Scientist: The target is protein gp9 from Lysinibacillus: MVKPIPLHLLIHTVVYHEYDPNSPFQDFYKAPVSIEFVRMEPSNKLITNSNGESVTSKATLFVDATFSNPIPSFIEKSKIVFEGKEYYVHVIDTLYTMINTPHHWELIL

The starting binder is a nanobody, numbered sequentially along its chain: QVQLVESGGRLVQTGGSLRLSCAASGDTSSIRLVGWFRQAPGKEREFVAAIRWNGDRTYYADSVAGRFTISRDNAKNTVALQMNSLKPEDTAIYYCAAYERVGPSGLLIYWGQGTQVTVSS

The two are predicted to dock like this:
């Protein structure tokens, strides 16, 4: 049995701006979406992104398949706003249940 | 700020039913979700059930799905947990928790004092 992320940890709300390189506007983002019942954790880890580049992550965003709402299809380079600060998605890790359905996502920011 | 008072915990026999109630008082205008958690002796507090404050979605732990029903009475600012087909492993202190929005980015969790449920074999 794989339990969801404990609900008492999911106390944050973030604003997610999906990256859109084809936007007709200079900001390169779609309309923002507020995602409730998530967890932001500070981080200071060296990671390798999908382009093979080394970056220092500033935070990890945990999004739970059961409790977080809504859950968009996450895209690298998207923007996360939390407590007035902007973060950018470097890596998206999907973690699965035993039956190969998403359990949660870790967005490395 | 919100205050929570649980009621309804008592001793029941295996196979029995019990209804818990959680009354919320104070300023409830920013509540986003209310849930029930339980803690058995020697174990960590675990999630049981939750309902979003607007009532549009309910959540259940696998161990109670199909046996427990969470509901909300808007007129009385109460949340109830109907527990059917009780088992000895449901024995625990049951806590009500309210998740209140505090600013644009965070929730604060208010906990009740708990109500004891004991299921005898």
């Amino acid at each position: 049995m794989v339990k969801p992320i404990p609900l008492h940890l999911l106390i944050h709300t973030v604003v997610y701006h999906e990256y859109d390189p084809n936007s007709p506007f200079q900001d390169f983002y779609k309309a923002p979406v507020s995602i409730e019942f998530v967890r932001m954790e500070p981080s200071n880890k060296l990671i390798t992104n999908s382009n093979g580049e080394s970056v220092t992550s500033k935070a990890t965003l945990f999004v739970d398949a059961t409790f977080s709402n809504p859950i968009p299809s996450f895209i690298e380079k998207s923007k996360i706003v939390f407590e007035g600060k902007e973060y950018y998605v470097h890596v998206i890790d999907t973690l699965y249940t035993m039956i190969n359905t998403p359990h949660h996502w870790e967005l490395i920011l | 700020q919100v205050q929570l008072v649980e009621s309804g915990g008592r001793l029941v026999q295996t196979g029995g039913s019990l209804r818990l109630s959680c009354a919320a008082s104070g300023d409830t205008s920013s509540i986003r979700l209310v849930g029930w958690f339980r803690q058995a002796p020697g174990k960590e507090r675990e999630f049981v059930a939750a309902i979003r404050w607007n009532g549009d979605r309910t959540y259940y732990a696998d161990s109670v799905a199909g046996r427990f029903t969470i509901s909300r009475d808007n007129a009385k600012n109460t949340v109830a947990l109907q527990m059917n087909s009780l088992k000895p492993e449901d024995t625990a202190i049951y806590y009500c928790a309210a998740y209140e929005r505090v600013g644009p980015s965070g929730l604060l969790i208010y906990w009740g004092q708990g109500t004891q449920v004991t299921v005898s074999s």

All structures and binding outcomes here come from computed models of the complex, not from measurements.

The first variant changes the binder's L to F at position 33 and S to Y at position 105. L33, in CDR1, rests against target F37. S105, in CDR3, pairs backbone to backbone with target T13, lies against target F82 and hydrogen-bonds to the backbone of target E83. Is predicted binding worse or better?

Colleague: Far worse, so the starting design remains our template, the best so far. The variant has no reliable placement on the target. Both changes add an aromatic ring, so crowding is plausible, but their effects cannot be separated.

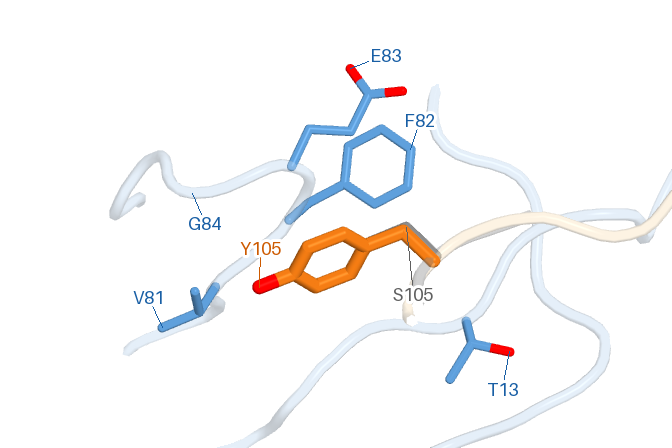
The binder's S to Y change at position 105, with the old side chain gray, the new one orange, and target T13, V81, F82, E83 and G84 blue. Each close-up shows one of several predicted models, with close polar atoms joined by dashes; only those that persist from model to model count as bonds in the text.

Scientist: Next come R to K at position 57 and S to H at position 105. Binder R57, in CDR2, only grazes target T66 and N69, while S105 sits by target T13, F82 and E83. Does this pair reduce the predicted affinity?

Colleague: Yes, it reduces it, and the template stays. The modelled complex is too uncertain to show new contacts. Lysine keeps the positive charge at a marginal contact, so I suspect the histidine ring fits poorly where the backbones meet, though either change could contribute.

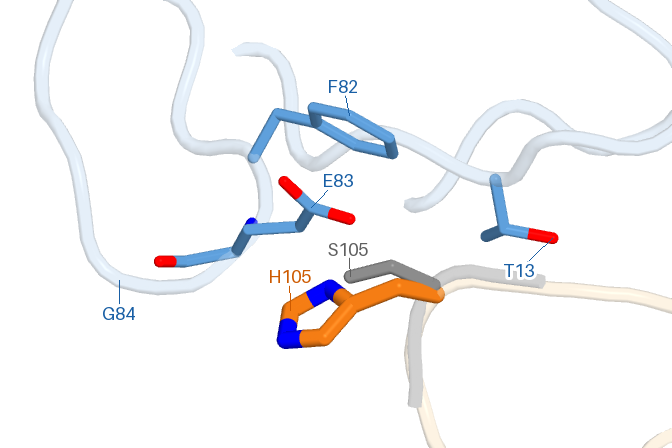
The binder's S to H change at position 105, with target T13, F82, E83 and G84.

Scientist: Now L to F at position 33 comes with S to I at position 105, again replacing the binder residues that lean on target F37 and F82. Is this variant predicted to hold on more tightly?

Colleague: Seemingly not; its modelled grip loosens, and neither change is kept. No dependable binding arrangement emerges. Isoleucine branches close to the backbone and might disturb the pairing with target T13, but the binder's new F33 could also be responsible.

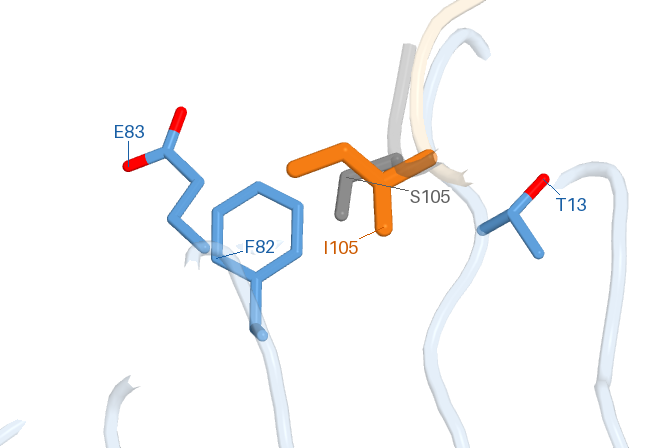
The binder's S to I change at position 105, beside target T13, F82 and E83.

Scientist: Take L to M at position 33 alone, where the leucine touches target F37. Is that expected to increase affinity?

Colleague: No; it is expected to stay about the same, so the template keeps leucine. Binder M33 still meets target F37 and also reaches target L7. A flexible hydrophobic chain appears to be tolerated here, but the added contact brings no clear benefit.

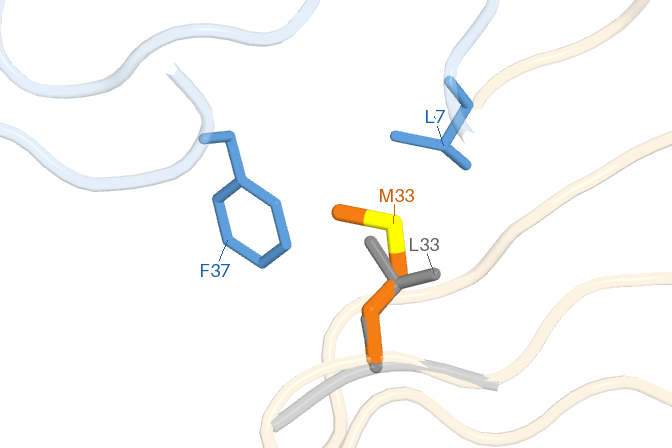
The binder's L to M change at position 33, with target L7 and F37.

Scientist: This variant has S to G at position 30 and L to F at position 107. Binder S30, in CDR1, has no lasting contact. L107, in CDR3, pairs its backbone with target I11 and nestles against target I11 and F37. Might we expect poorer binding?

Colleague: Yes, poorer binding is expected, and both changes are dropped. The prediction does not settle on a position for the binder. The ring may be too bulky for the leucine's space, or glycine may make CDR1 too mobile.

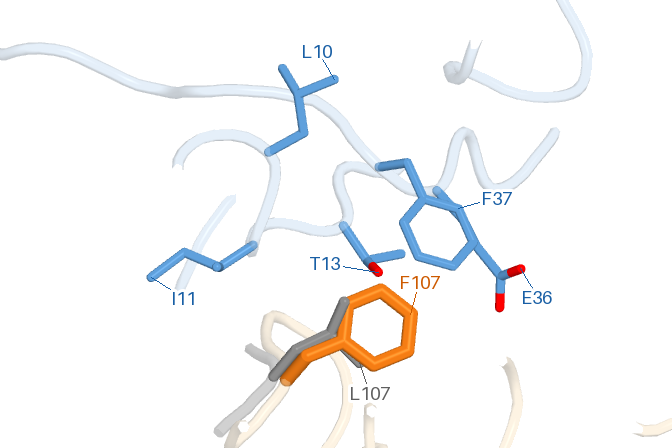
The binder's L to F change at position 107, among target L10, I11, T13, E36 and F37.

Scientist: What about S to R at position 105 by itself, replacing the serine next to target T13, F82 and E83? Is modelled binding worse or better?

Colleague: Far worse, so serine stays. Arginine might seem a good partner for the acidic target E83, but the serine's bond is to that residue's backbone. There is no trustworthy complex to inspect, though this time the loss belongs to position 105 alone. I infer that the site prefers a small side chain, which also fits the tyrosine, histidine and isoleucine variants.

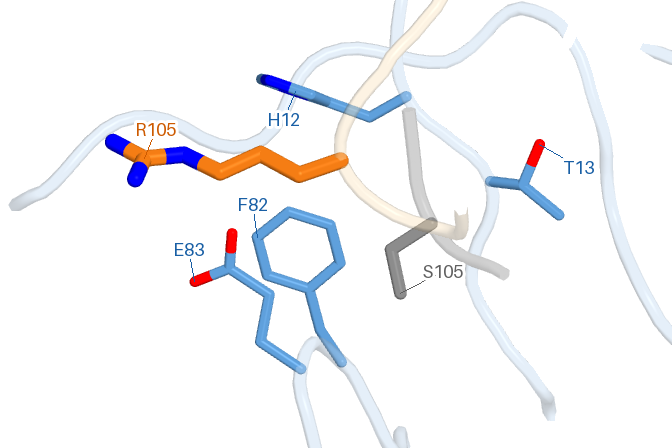
The binder's S to R change at position 105, with target H12, T13, F82 and E83.

Scientist: Consider L to I at position 107, where the leucine lies against target I11 and F37. Does that reduce the computed affinity?

Colleague: Yes, it reduces it, and leucine is retained. The binder's placement becomes uncertain. These side chains are the same size and both hydrophobic, so shape probably matters: branching nearer the backbone may spoil the fit or the pairing with target I11. A need for leucine's shape would also agree with the phenylalanine variant.

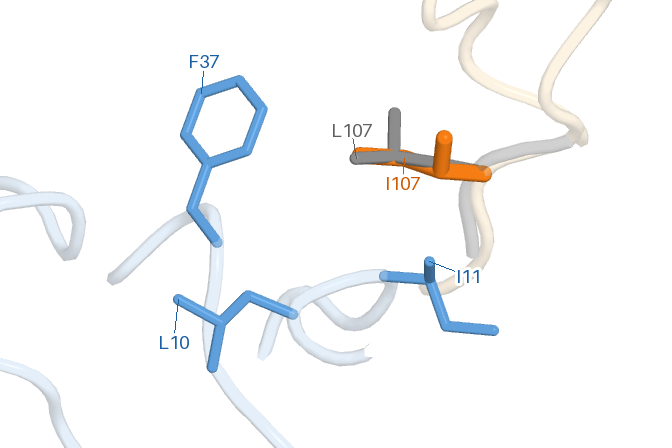
The binder's L to I change at position 107, near target L10, I11 and F37.

Scientist: Next is Y to L at position 99 in CDR3. The tyrosine presses on target L7 and H8 and hydrogen-bonds to the latter's backbone. Does the modelled variant hold on more tightly?

Colleague: Seemingly not; its predicted grip loosens greatly, and the template is unchanged. No convincing bound arrangement appears. Leucine gives up both the broad ring and the hydroxyl, and either loss could explain the result.

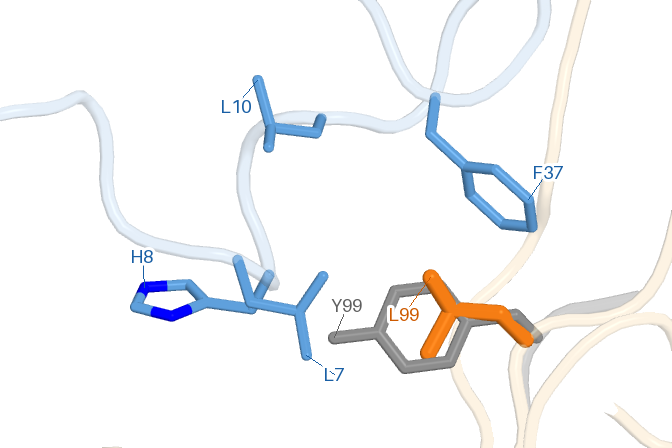
The binder's Y to L change at position 99, with target L7, H8, L10 and F37.

Scientist: Now we have A to P at position 50 and S to P at position 105. Binder A50, in CDR2, just brushes target L7, and S105 has its backbone pairing with target T13. Is affinity expected to increase?

Colleague: No; a large decrease is expected, so neither proline is kept. The new contacts cannot be read reliably. Proline lacks a backbone NH and restricts the chain's shape, so it could break the pairing at 105, distort the binder around 50, or both.

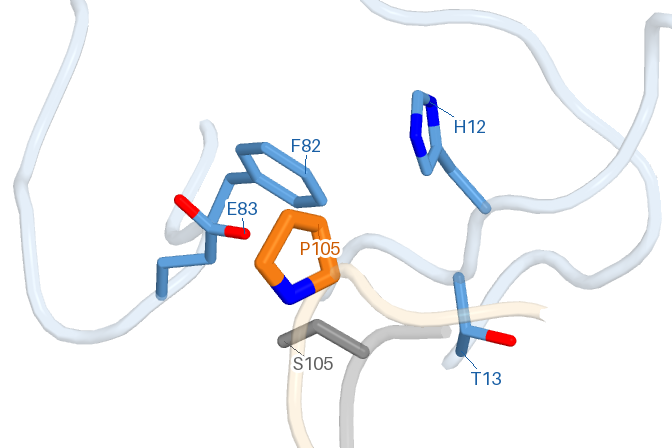
The binder's S to P change at position 105, laid onto the earlier design's pose, with target H12, T13, F82 and E83.

Scientist: Then there is G to S at position 103, a CDR3 site with no consistent target contact. Might this variant be expected to bind more poorly?

Colleague: No; it is predicted to bind better, and it becomes the template. Binder S103 makes no consistent contact either, so the contacts do not explain the gain. Serine is less flexible than glycine and may help hold the loop in its bound shape.

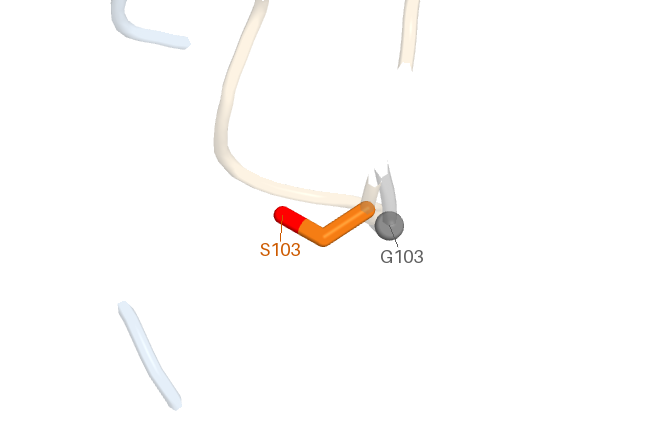
The binder's G to S change at position 103, with no target residue near enough to be drawn.

Scientist: From that template, take S back to G at position 103, along with I to A at position 109. Binder S103 stays clear of the target, while I109, in CDR3, sits on target H8 and I11. Is predicted binding worse or better?

Colleague: Far worse, so S103 and I109 both stay. The model cannot place this variant with confidence. It undoes the previous gain, and alanine is probably too short to cover target H8 and I11, though each change's share is unknown.

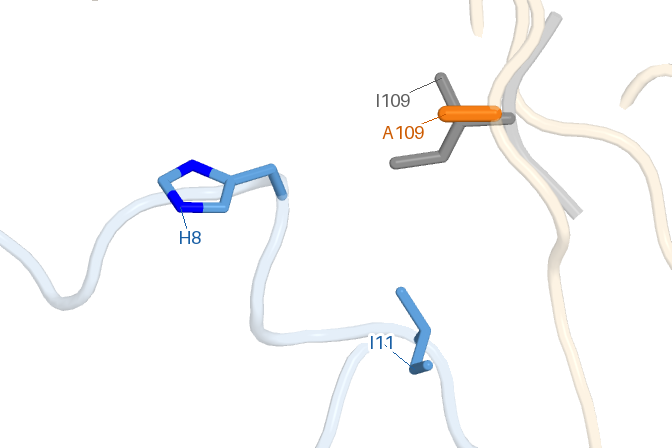
The binder's I to A change at position 109, facing target H8 and I11.

Scientist: Suppose we combine R to K at position 32 with I to D at position 109. Binder R32, in CDR1, forms a salt bridge with target E36, and I109 covers target H8 and I11. Does that reduce the predicted affinity?

Colleague: Yes, sharply, and the template stands. Binder K32 keeps the salt bridge, but D109 has no stable contact. Binder Y99 also loses its packing and hydrogen bond with target L7, although binder R52 now touches target F37. The likelier cause is the charged aspartate at a site suited to hydrophobic packing, but the pair does not isolate it.

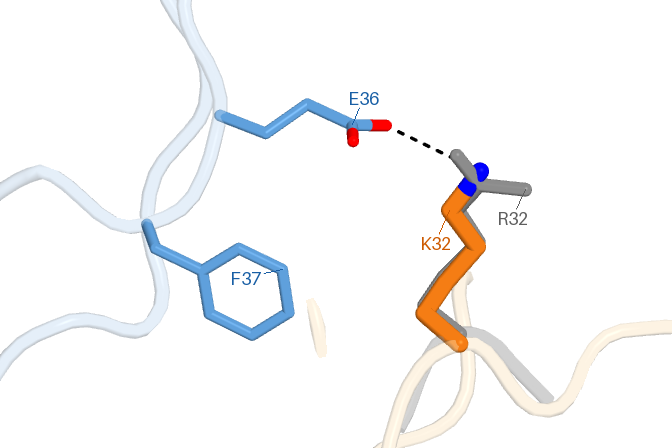
The binder's R to K change at position 32, with target E36 and F37.

Scientist: This variant has G to S at position 55 and G to L at position 106. Binder G55, in CDR2, has no regular contact, and G106, in CDR3, only skims target I11. Is it predicted to hold on more tightly?

Colleague: Seemingly yes, and both changes enter the template. Binder L106 now packs against target I11. Elsewhere, binder R52 gains a salt bridge with target E36, contact with target F37 and a hydrogen bond to the backbone of target F67. Burying more hydrophobic surface may help, as may stiffening the loops by replacing glycines, but neither change can be credited alone.

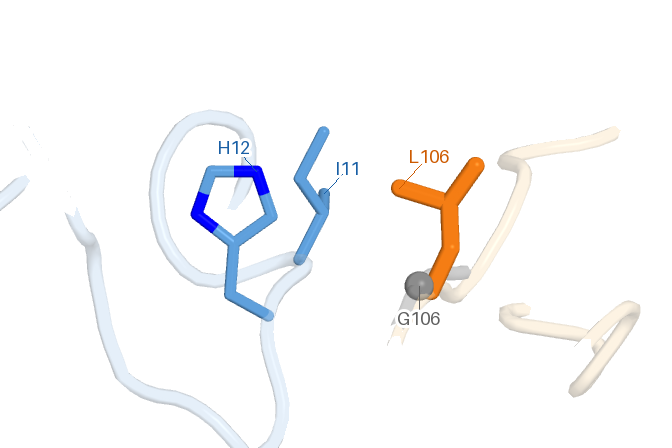
The binder's G to L change at position 106, beside target I11 and H12.

Scientist: Next come Y to F at position 99 and I to V at position 109. In this template, binder Y99 contacts target L7, H8 and F37 and hydrogen-bonds to the backbones of target L7 and H8. I109 still rests on target H8 and I11. Is an increase in affinity expected?

Colleague: No; about the same affinity is expected, so the template stays. Binder F99 keeps the ring contacts without the hydrogen bonds, while V109 scarcely reaches target H8 and I11. Binder W111 comes against target H8, and binder R52 loses contact with target N69. Both changes might be harmless, or one might offset the other.

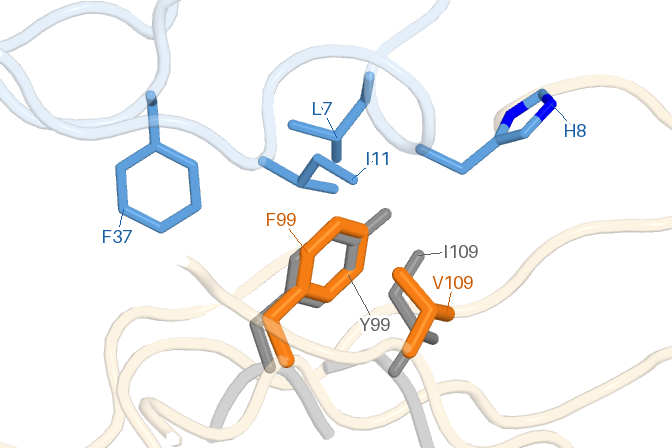
The binder's Y to F change at position 99 and I to V change at position 109, with target L7, H8, I11 and F37.

Scientist: And I to V at position 109 alone, shortening the side chain that meets target H8 and I11? Might that be expected to bind more poorly?

Colleague: Yes, poorer binding is expected, and isoleucine is kept. Binder V109 only brushes target I11. The site seems to need isoleucine's hydrophobic reach, consistent with the alanine and aspartate variants. The comparison also suggests that binder F99 was compensating for valine in the previous variant.

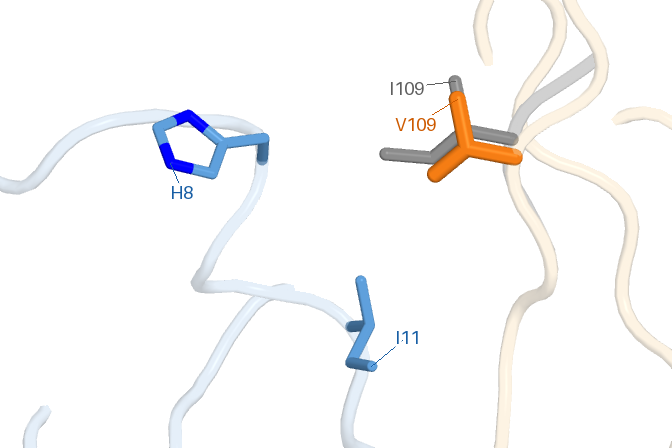
The binder's I to V change at position 109, with target H8 and I11.

Scientist: Now Y to F at position 99 comes with L to E at position 108. Binder Y99 has its ring against target L7, H8 and F37, plus its bonds to the target backbone. L108, in CDR3, has no persistent contact. Is predicted binding worse or better?

Colleague: Better, and both changes are carried forward. Binder F99 keeps the ring contacts, E108 does not engage the target, and binder R52 loses its salt bridge with target E36, so the contacts offer no clear explanation. Given the leucine variant, the ring at 99 seems to matter more than the hydroxyl, whose bonds may not repay the cost of removing it from water. Still, E108 could contribute too.

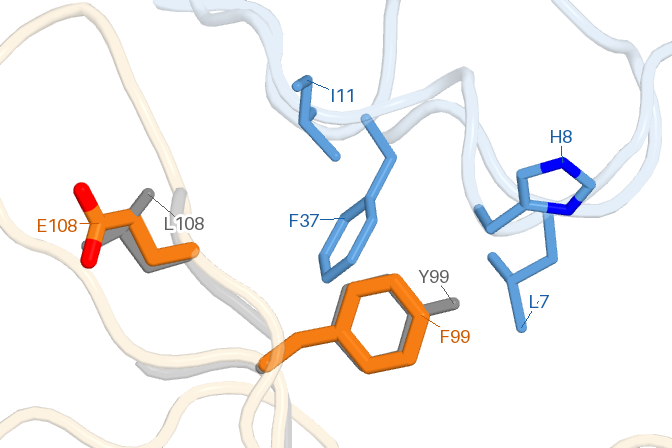
The binder's Y to F change at position 99 and L to E change at position 108, with target L7, H8, I11 and F37.

Scientist: Which design is best overall?

Colleague: That one, which differs from the start by S55, F99, S103, L106 and E108. It is predicted to bind far better than the starting design, and its interface is modelled with confidence.

Its sequence is: QVQLVESGGRLVQTGGSLRLSCAASGDTSSIRLVGWFRQAPGKEREFVAAIRWNSDRTYYADSVAGRFTISRDNAKNTVALQMNSLKPEDTAIYYCAAFERVSPSLLEIYWGQGTQVTVSS

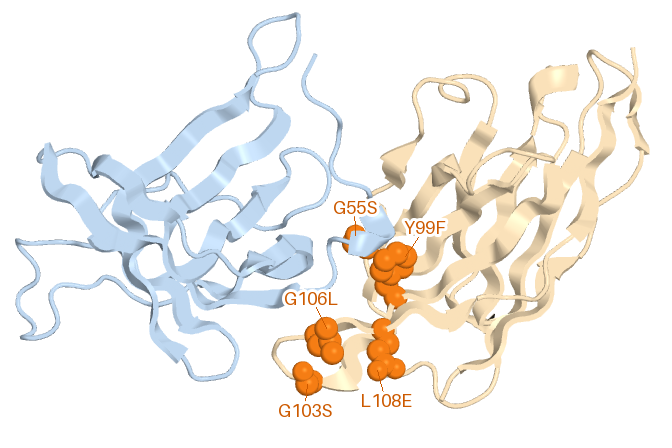
The whole final complex, with the target pale blue, the binder pale orange and the side chains that differ from the start as orange spheres.

Scientist: So what does this target want from a binder?

Colleague: The predictions favor a CDR3 that pairs its backbone with target I11 and T13 and covers the largely hydrophobic patch of target L7, H8, I11 and F37. On the binder, that means a small serine at 105, leucine at 107, isoleucine at 109 and an aromatic ring at 99, with no hydroxyl needed. They also favor serine over glycine at 103, while L106 with S55, and E108 with F99, are supported as pairs.

Around that core, binder R32 and R101 offer positive charge to target E36, and leucine or methionine at 33 meets target F37. Binder F47, R52, R57 and Y59 engage the target loop around T66 and F67 through packing and hydrogen bonds to its backbone, though their individual worth is untested. The predictions argue against larger residues or proline at 105, a different shape at 107, losing the ring at 99, and shorter or charged side chains at 109.